Fitting a two-helix minibinder to an NTF2 family protein

A surface rich in methionines and aromatic rings, and bordered by charges, poses a chemical problem: a binder must cover the oily parts closely without stranding polar groups away from water. The target here, a nuclear transport factor 2 family protein from Flavobacteriaceae, offers such a site to a 64-residue minibinder. Every structure and binding outcome described is computed, not measured.

Target sequence: MKKITFLLFIFCATHVFSQNMETLKKEAMRDAQAACNATLKEDFKTLLTFTHPNILKAAGGAEIMEEYLKSTFNQMKADGFAYEVAETKAVSDVVKEQNEYRCYVENYNVMRMKDKRITSTSYMLGMYDEKAKKWTFVEAKEMKSSGSIIAYFPDFKTSLEIPENTMKMEDIKE

Starting binder: MKSRKEELKELIEIFDRGFKAIDEWIDEYMKDVSKKEREVRRKAVAEHFKQVYDYLKEELKELE

This is the structural model for those sequences.
């Protein structure tokens, strides 16, 4: 009786854990694609709901960061910049590290810059916000020890093996 | 006809001017923001563009 009850408990717990991780992974795909869509639409308010709180704080808060993004994008558009494609292609398995659910996300981007087109595959580090019940993302390359934003994440360490970004630039025929 | 080096500099300038727009916004609406804090805020915004910016800078560096 006790051994059967213990085995049933172990089975139920592992099944619930597996469903939880699969749900988290599906939510990471949903949230990453929503961030990509917000970028395409220049909906910076929505985009910033998927931006990590430490980045928002560093920028002076979400309302201030929204104005910065608007200013930056408006200037760049006047100079011939435009996103053409932003979509999430894949999500890694979810892991739990330092008491936080994490994954990486593969994004595919196409940008026009004057008479050039830039195509990239880039990786975002996802960190699940338990309070908001949603994922937030940061550029994975910048979370490495030489990255520009690692200083905002003291003691950050990950075992995730995140692939290197790739990028290609091509001439656009007129 | 533009050289490859000149083309890369033009593309990099698109980002540089975009980042300068942050300072112009602060100058107009938030006069008490220090130079050090402006730099921190600029870097936080630049995270969204850093991949492409660094790619262009590295491409230019290889020609110099």
């Amino acid at each position: 009786m006790k051994k059967i009850t213990f085995l049933l408990f172990i089975f139920c717990a592992t099944h619930v854990f597996s469903q939880n991780m699969e749900t988290l992974k599906k939510e990471a795909m949903r949230d990453a694609q929503a961030a990509c869509n917000a970028t395409l639409k220049e909906d910076f308010k929505t985009l910033l709901t998927f931006t990590h709180p430490n980045i928002l704080k560093a920028a002076g808060g979400a309302e201030i960061m929204e104005e910065y993004l608007k200013s930056t994008f408006n200037q760049m558009k006047a100079d011939g910049f435009a996103y053409e494609v932003a979509e999430t292609k894949a999500v890694s398995d979810v892991v739990k590290e330092q008491n936080e659910y994490r994954c990486y996300v593969e994004n595919y981007n196409v940008m026009r810059m004057k008479d050039k087109r830039i195509t990239s595959t880039s990786y975002m580090l996802g960190m699940y916000d338990e309070k908001a019940k949603k994922w937030t993302f940061v550029e994975a390359k910048e979370m490495k020890s030489s990255g520009s934003i690692i200083a905002y994440f003291p003691d950050f360490k990950t075992s995730l093996e995140i692939p290197e970004n790739t990028m290609k630039m091509e001439d656009i025929k007129e | 006809m533009k050289s490859r080096k000149e083309e890369l500099k033009e593309l990099i300038e698109i980002f540089d001017r975009g980042f300068k727009a942050i300072d112009e916004w602060i100058d107009e609406y938030m006069k008490d923001v220090s130079k050090k804090e402006r730099e921190v805020r600029r870097k936080a915004v630049a995270e969204h563009f850093k991949q492409v910016y660094d790619y262009l800078k590295e491409e230019l560096k290889e020609l110099e």

Each candidate is made from the reference, the best design so far, and its mutations are kept only if they improve the prediction.

The first candidate changes Lys50 to Arg and Leu56 to Phe in the binder's second helix. Lys50 lies against target Glu142 and Ser148, and Leu56 against target Met113. When both are introduced, the predicted complex is far weaker. No reliable binding mode emerges, so crowding by the new ring is only a guess.

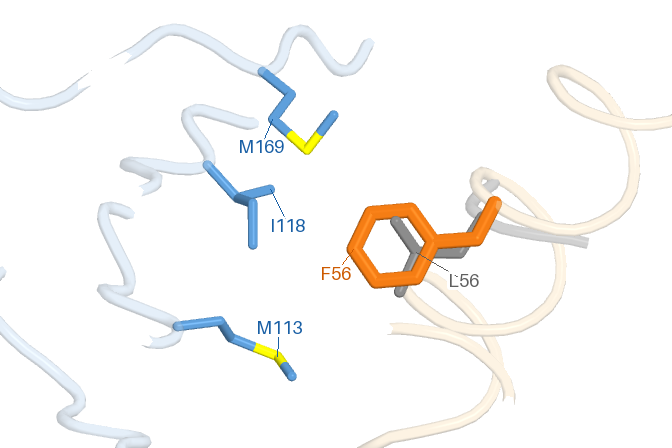
Leu56 to Phe beside target Met113, Ile118 and Met169, with the old side chain gray, the new one orange and target residues blue. These views use one predicted model apiece and draw its polar contacts as dashes; the text follows the consensus of the predictions, so the two can differ.

Consider Glu47 to Ile. This second-helix glutamate touches target Ile149 and hydrogen-bonds to the backbone of target Glu139. Predicted affinity is essentially unchanged. Isoleucine loses that bond but reaches target Ile55, so nonpolar contact may compensate.

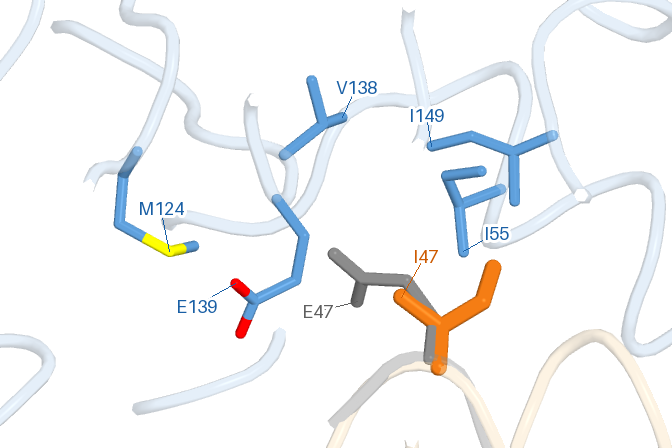
Glu47 to Ile among target Ile55, Glu139 and Ile149.

In the first helix, Glu7 forms a salt bridge with target Lys116; in the second, Asp54 sits near the like-charged target Glu142. Given Glu7 to Met and Asp54 to Glu, the binder is expected to bind worse. Methionine still touches Lys116, while Glu54 only grazes target Lys141. Losing the charge pair may contribute.

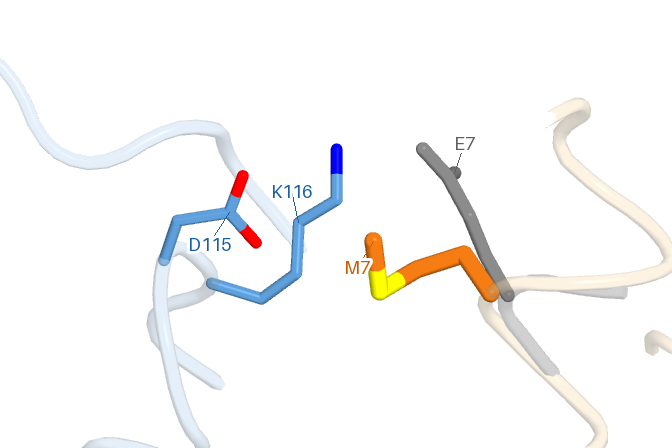
Glu7 to Met beside target Asp115 and Lys116.

Gln51 to Leu replaces an amide that hydrogen-bonds to target Ser122, on a strand. Set against the reference, its computed binding is indistinguishable. Leucine retains the contacts with target Asn165 and Met167, suggesting that the hydrogen bond is dispensable.

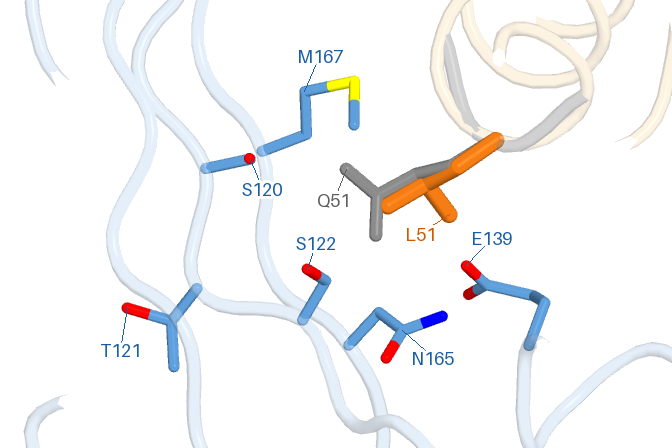
Gln51 to Leu near target Ser122, Asn165 and Met167.

Phe15 rests on target Met76 and Met113, and Phe49 on target Thr72, Phe73 and Met76. With Phe15 to Tyr and Phe49 to Lys, the modelled complex is much weaker and has no dependable pose. Burying a charge or hydroxyl in this greasy patch is probably costly.

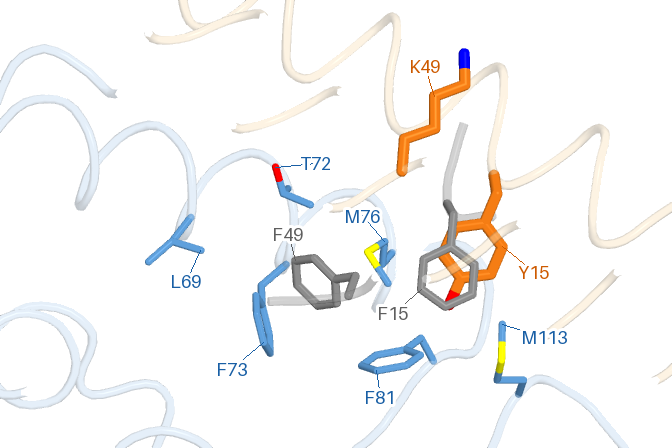
Phe15 to Tyr and Phe49 to Lys, laid onto the earlier pose, with target Phe73, Met76 and Met113.

Take Arg41 to Phe with Gln51 to Tyr. Arg41, in the second helix, touches target Ala59 and hydrogen-bonds to target Tyr68, while Gln51 bonds to target Ser122. Predicted affinity is sharply lowered. The binder cannot be placed with confidence, leaving no contacts to implicate either ring.

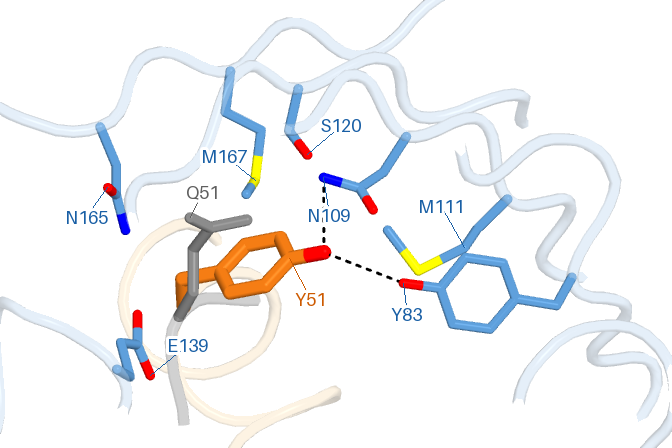
Gln51 to Tyr among target Tyr83, Met111, Glu139 and Met167.

Val40 meets target Ala58 and Tyr152, and Tyr55 lies on target Met167 and Met169. Given Val40 to Ile and Tyr55 to Trp, the binder is expected to bind better, and both mutations enter the reference. Ile40 keeps the same partners, Trp55 adds target Lys168, and binder Val52 reaches target Ile118. A broader ring plausibly covers the methionine-bearing strand better, though neither mutation is tested alone.

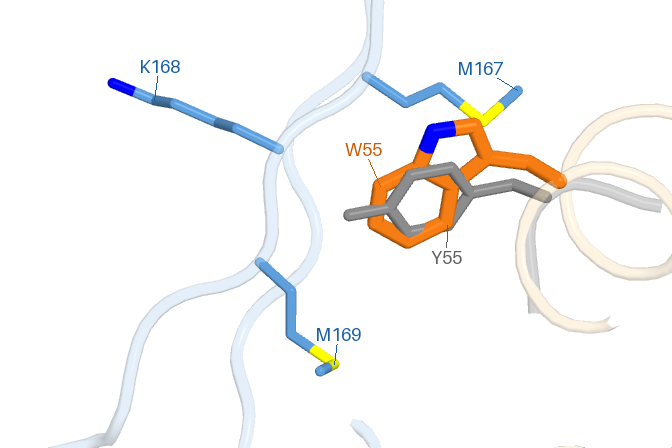
Tyr55 to Trp against target Met167, Lys168 and Met169.

Glu10 to Arg and Ile22 to Leu alter first-helix residues that respectively pair with target Lys114 and touch target Tyr68. This candidate's computed binding is inferior. Arg10 pairs with target Asp115 but sits near the positive Lys114. Leu22 still touches Tyr68, yet binder Gly18 loses its backbone hydrogen bond to target Thr72. Repulsion or altered helix seating could be responsible.

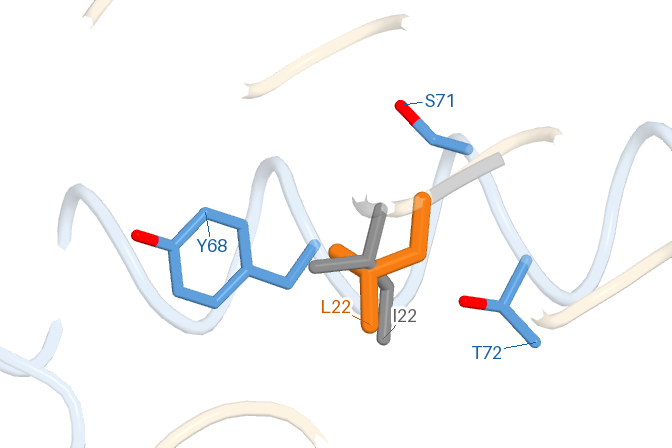
Ile22 to Leu beside target Tyr68, Ser71 and Thr72.

Phe19 just brushes target Thr72, and Ala44 sits against target Ala58 and Ala59. When Phe19 to Lys and Ala44 to Leu are introduced, the predicted complex is far weaker. Lys19 finds no lasting partner. Leu44 adds target Ile55 and Tyr152, but hydrogen bonds to target Thr72, Tyr68 and Glu139 disappear. The added bulk may wedge the surfaces apart, or Phe19 may support the binder's own fold.

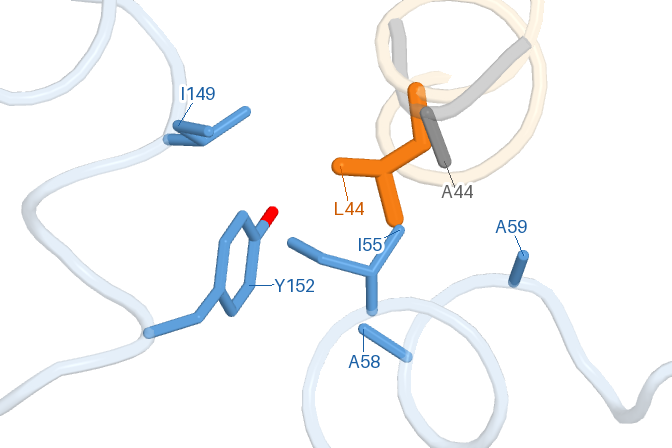
Ala44 to Leu among target Ile55, Ala58, Ala59 and Tyr152.

Consider Ala21 to Tyr, where the first helix meets target Ser71. Modelled affinity falls steeply. Tyrosine still touches Ser71, but binder Arg41 lets go of target Tyr68, and binder Met30 of target Ile64. The ring apparently cannot fit without disturbing the surrounding interface.

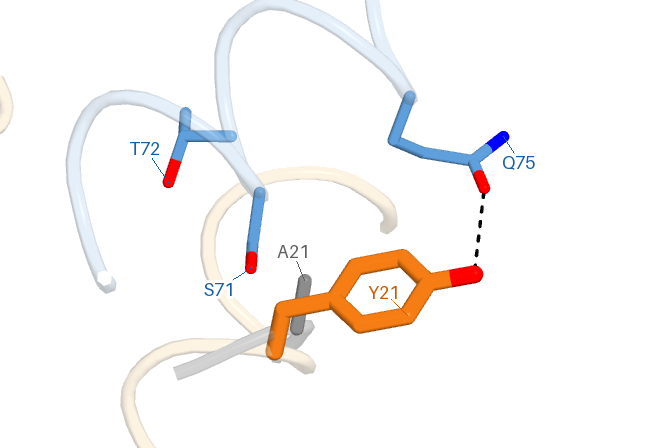
Ala21 to Tyr near target Ser71, Thr72 and Gln75.

Arg4 scarcely reaches target Met169, while Arg41 hydrogen-bonds to target Tyr68. Given Arg4 to Lys and Arg41 to Met, the binder is expected to bind much worse. Lys4 makes no stable contact. Met41 preserves the packing but cannot donate the hydrogen bond, and Gly18's bond goes too. Those polar losses may explain the drop.

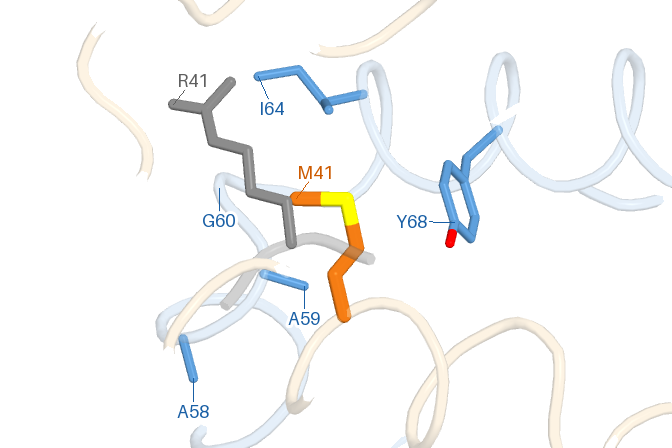
Arg41 to Met beside target Ala59, Ile64 and Tyr68.

Arg4 to Gln and Gly18 to Ser change that same peripheral arginine and the glycine whose backbone bonds to target Thr72. Against the reference, computed binding is far inferior. Gln4 has no steady partner, Ser18 bonds to target Asp79, and the binder shifts, losing the salt bridge from its Arg17 to Asp79. Glycine probably permits a close approach that serine disrupts.

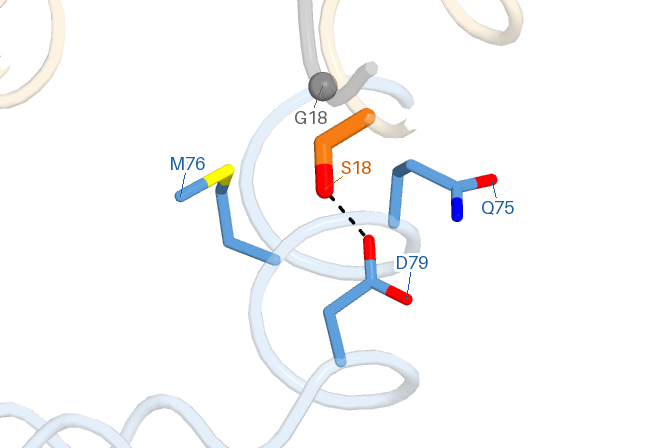
Gly18 to Ser, with the old binder laid onto the new pose, near target Gln75, Met76 and Asp79.

Leu8 and Phe19 only skim target Met169 and Thr72, respectively. With Leu8 to Asp and Phe19 to Asp, the predicted complex is far weaker, and no trustworthy pose remains. Since little direct contact is at stake, the charges may be destabilizing the binder's own core.

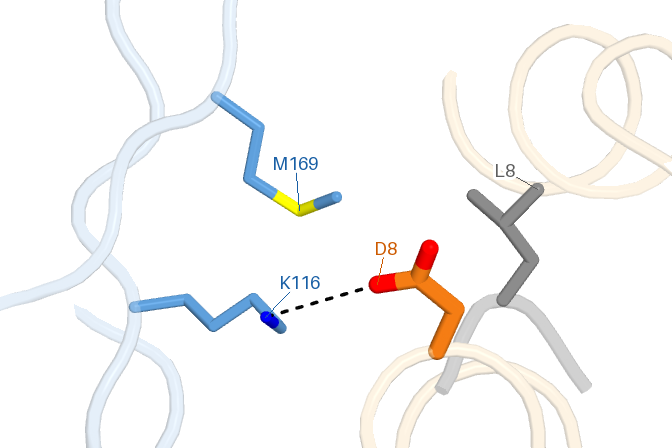
Leu8 to Asp near target Lys116 and Met169.

Take Arg41 to Gln and Glu47 to Met, at residues that hydrogen-bond to target Tyr68 and Glu139, respectively. Predicted affinity is greatly lowered. Gln41 retains only target Ala59, and Met47 lies against target Glu142 and Ile149. Position 47 tolerated isoleucine earlier, so suspicion falls on losing the arginine, without proof.

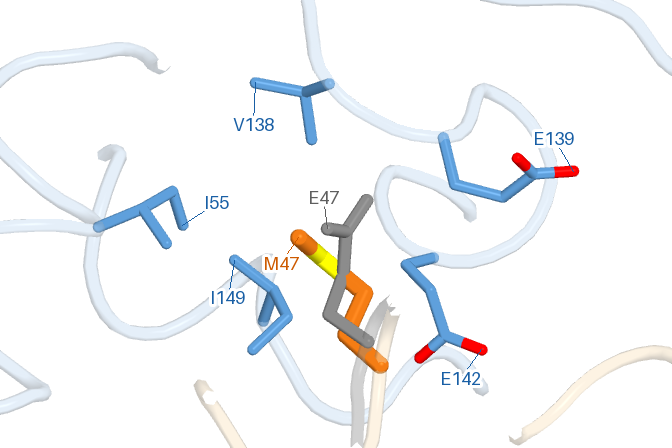
Glu47 to Met among target Glu139, Glu142 and Ile149.

In the current reference, Gln51 bonds to target Asn165 and touches target Met167. Given Gln51 to Pro, the binder is expected to bind better, and this becomes the reference. Proline settles against target Ser122 and Glu139, while binder His48, Phe49 and Leu56 gain target Leu47, Tyr83 and Ile118, respectively. Proline usually strains a helix, but here its compact ring or a slight bend may seat the neighbours better.

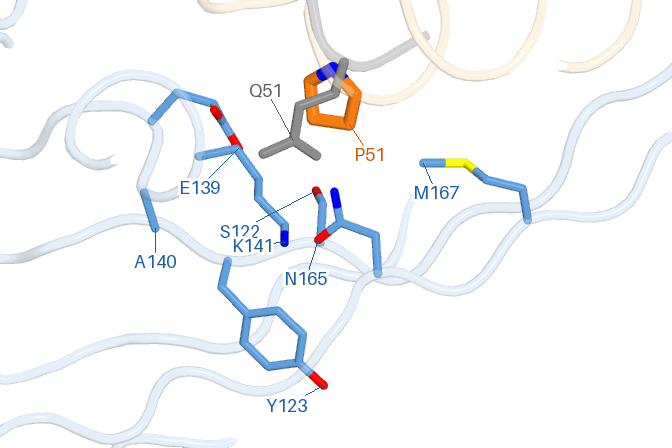
Gln51 to Pro beside target Ser122, Glu139 and Asn165.

Ile40 to Ala trims a side chain lying on target Ala58 and Tyr152. Computed binding is indistinguishable from the reference, so isoleucine stays. Alanine hardly reaches either partner, suggesting that this packing contributes little.

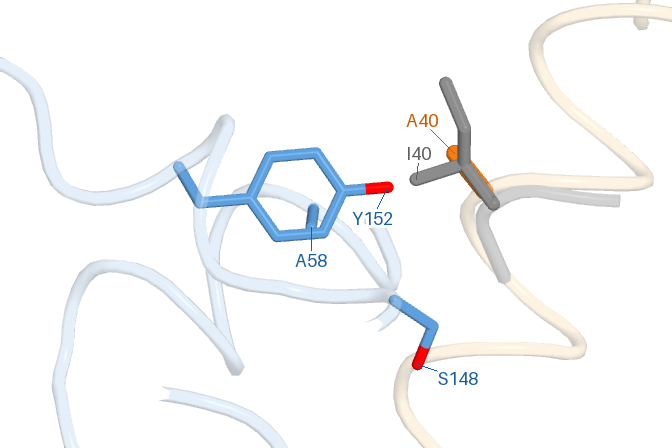
Ile40 to Ala near target Ala58 and Tyr152.

Glu10 forms a salt bridge with Lys114 on a target loop. When Glu10 to Asp is introduced, the modelled complex is about as tight as before. The shorter acid makes only glancing contact, so the bridge seems to be worth little, as is common for charge pairs exposed to water.

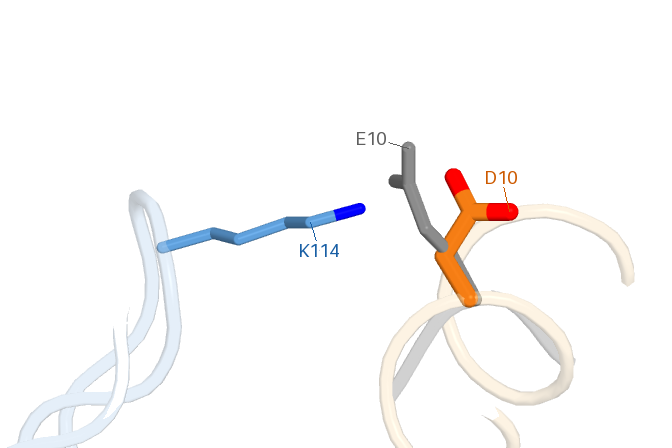
Glu10 to Asp beside target Lys114.

Consider Lys43 to Gln and His48 to Phe. Lys43 grazes target Ser148 and Ile149, and His48 touches target Leu47. Predicted affinity is raised, and both mutations join the reference. Gln43 hydrogen-bonds to Ser148 and rests on Ile149, while Phe48 nestles among target Leu47, Thr51, Met65 and Leu69. A nonpolar ring should suit that pocket better than histidine, although either mutation could supply the gain.

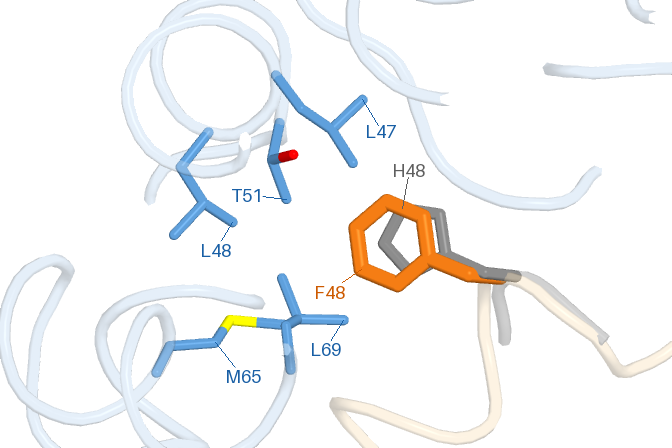
His48 to Phe among target Leu47, Thr51, Met65 and Leu69.

Ile22 and Arg41 both contact target Tyr68. Given Ile22 to Pro and Arg41 to Ala, the binder is expected to bind worse. Both replacements still touch the tyrosine, but its hydrogen bond from position 41 and its contact with binder Trp25 vanish. A looser hold on this ring, or helix strain from proline, could account for the loss.

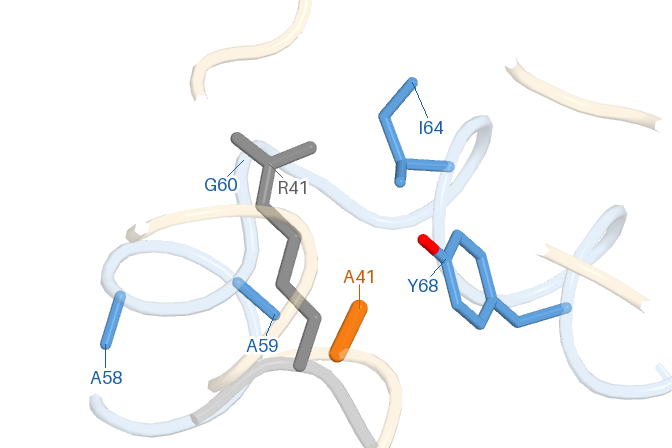
Arg41 to Ala beside target Ala59, Ile64 and Tyr68.

The best design carries Val40 to Ile, Lys43 to Gln, His48 to Phe, Gln51 to Pro and Tyr55 to Trp. It is predicted to bind far better than the start, through a confidently modelled interface.

Final binder: MKSRKEELKELIEIFDRGFKAIDEWIDEYMKDVSKKEREIRRQAVAEFFKPVYDWLKEELKELE

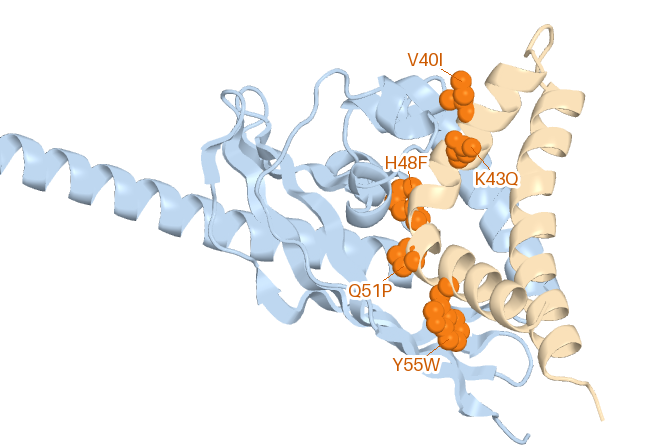
The final complex, with the target pale blue, the binder pale orange and side chains that differ from the start as orange spheres.

For this target, the predictions favor a broad hydrophobic face. Binder Leu11, Ile14, Phe15 and Phe49 cover the patch around target Met76 and Met113, and binder Val52 and Leu56 meet target Ile118. The improved designs add phenylalanine at binder position 48 for the pocket by target Met65, tryptophan at 55 over target Met167 and Met169, and glutamine at 43 for target Ser148, though each arrives with another mutation. Proline at 51 helps on its own.

They also favor small residues at binder positions 18 and 21, where the helices approach closely, and binder Ile22, Trp25 and a hydrogen-bonding Arg41 around target Tyr68. Every candidate replacing that arginine fares worse, albeit always with a second mutation. There is more freedom elsewhere, with aspartate tolerated at 10, alanine at 40 and isoleucine at 47. The models argue against bulk at 21 and, less certainly because the mutations are paired, against enlarging 18 or 44, removing the acid at 7, or placing charges at the hydrophobic positions 8, 19 and 49.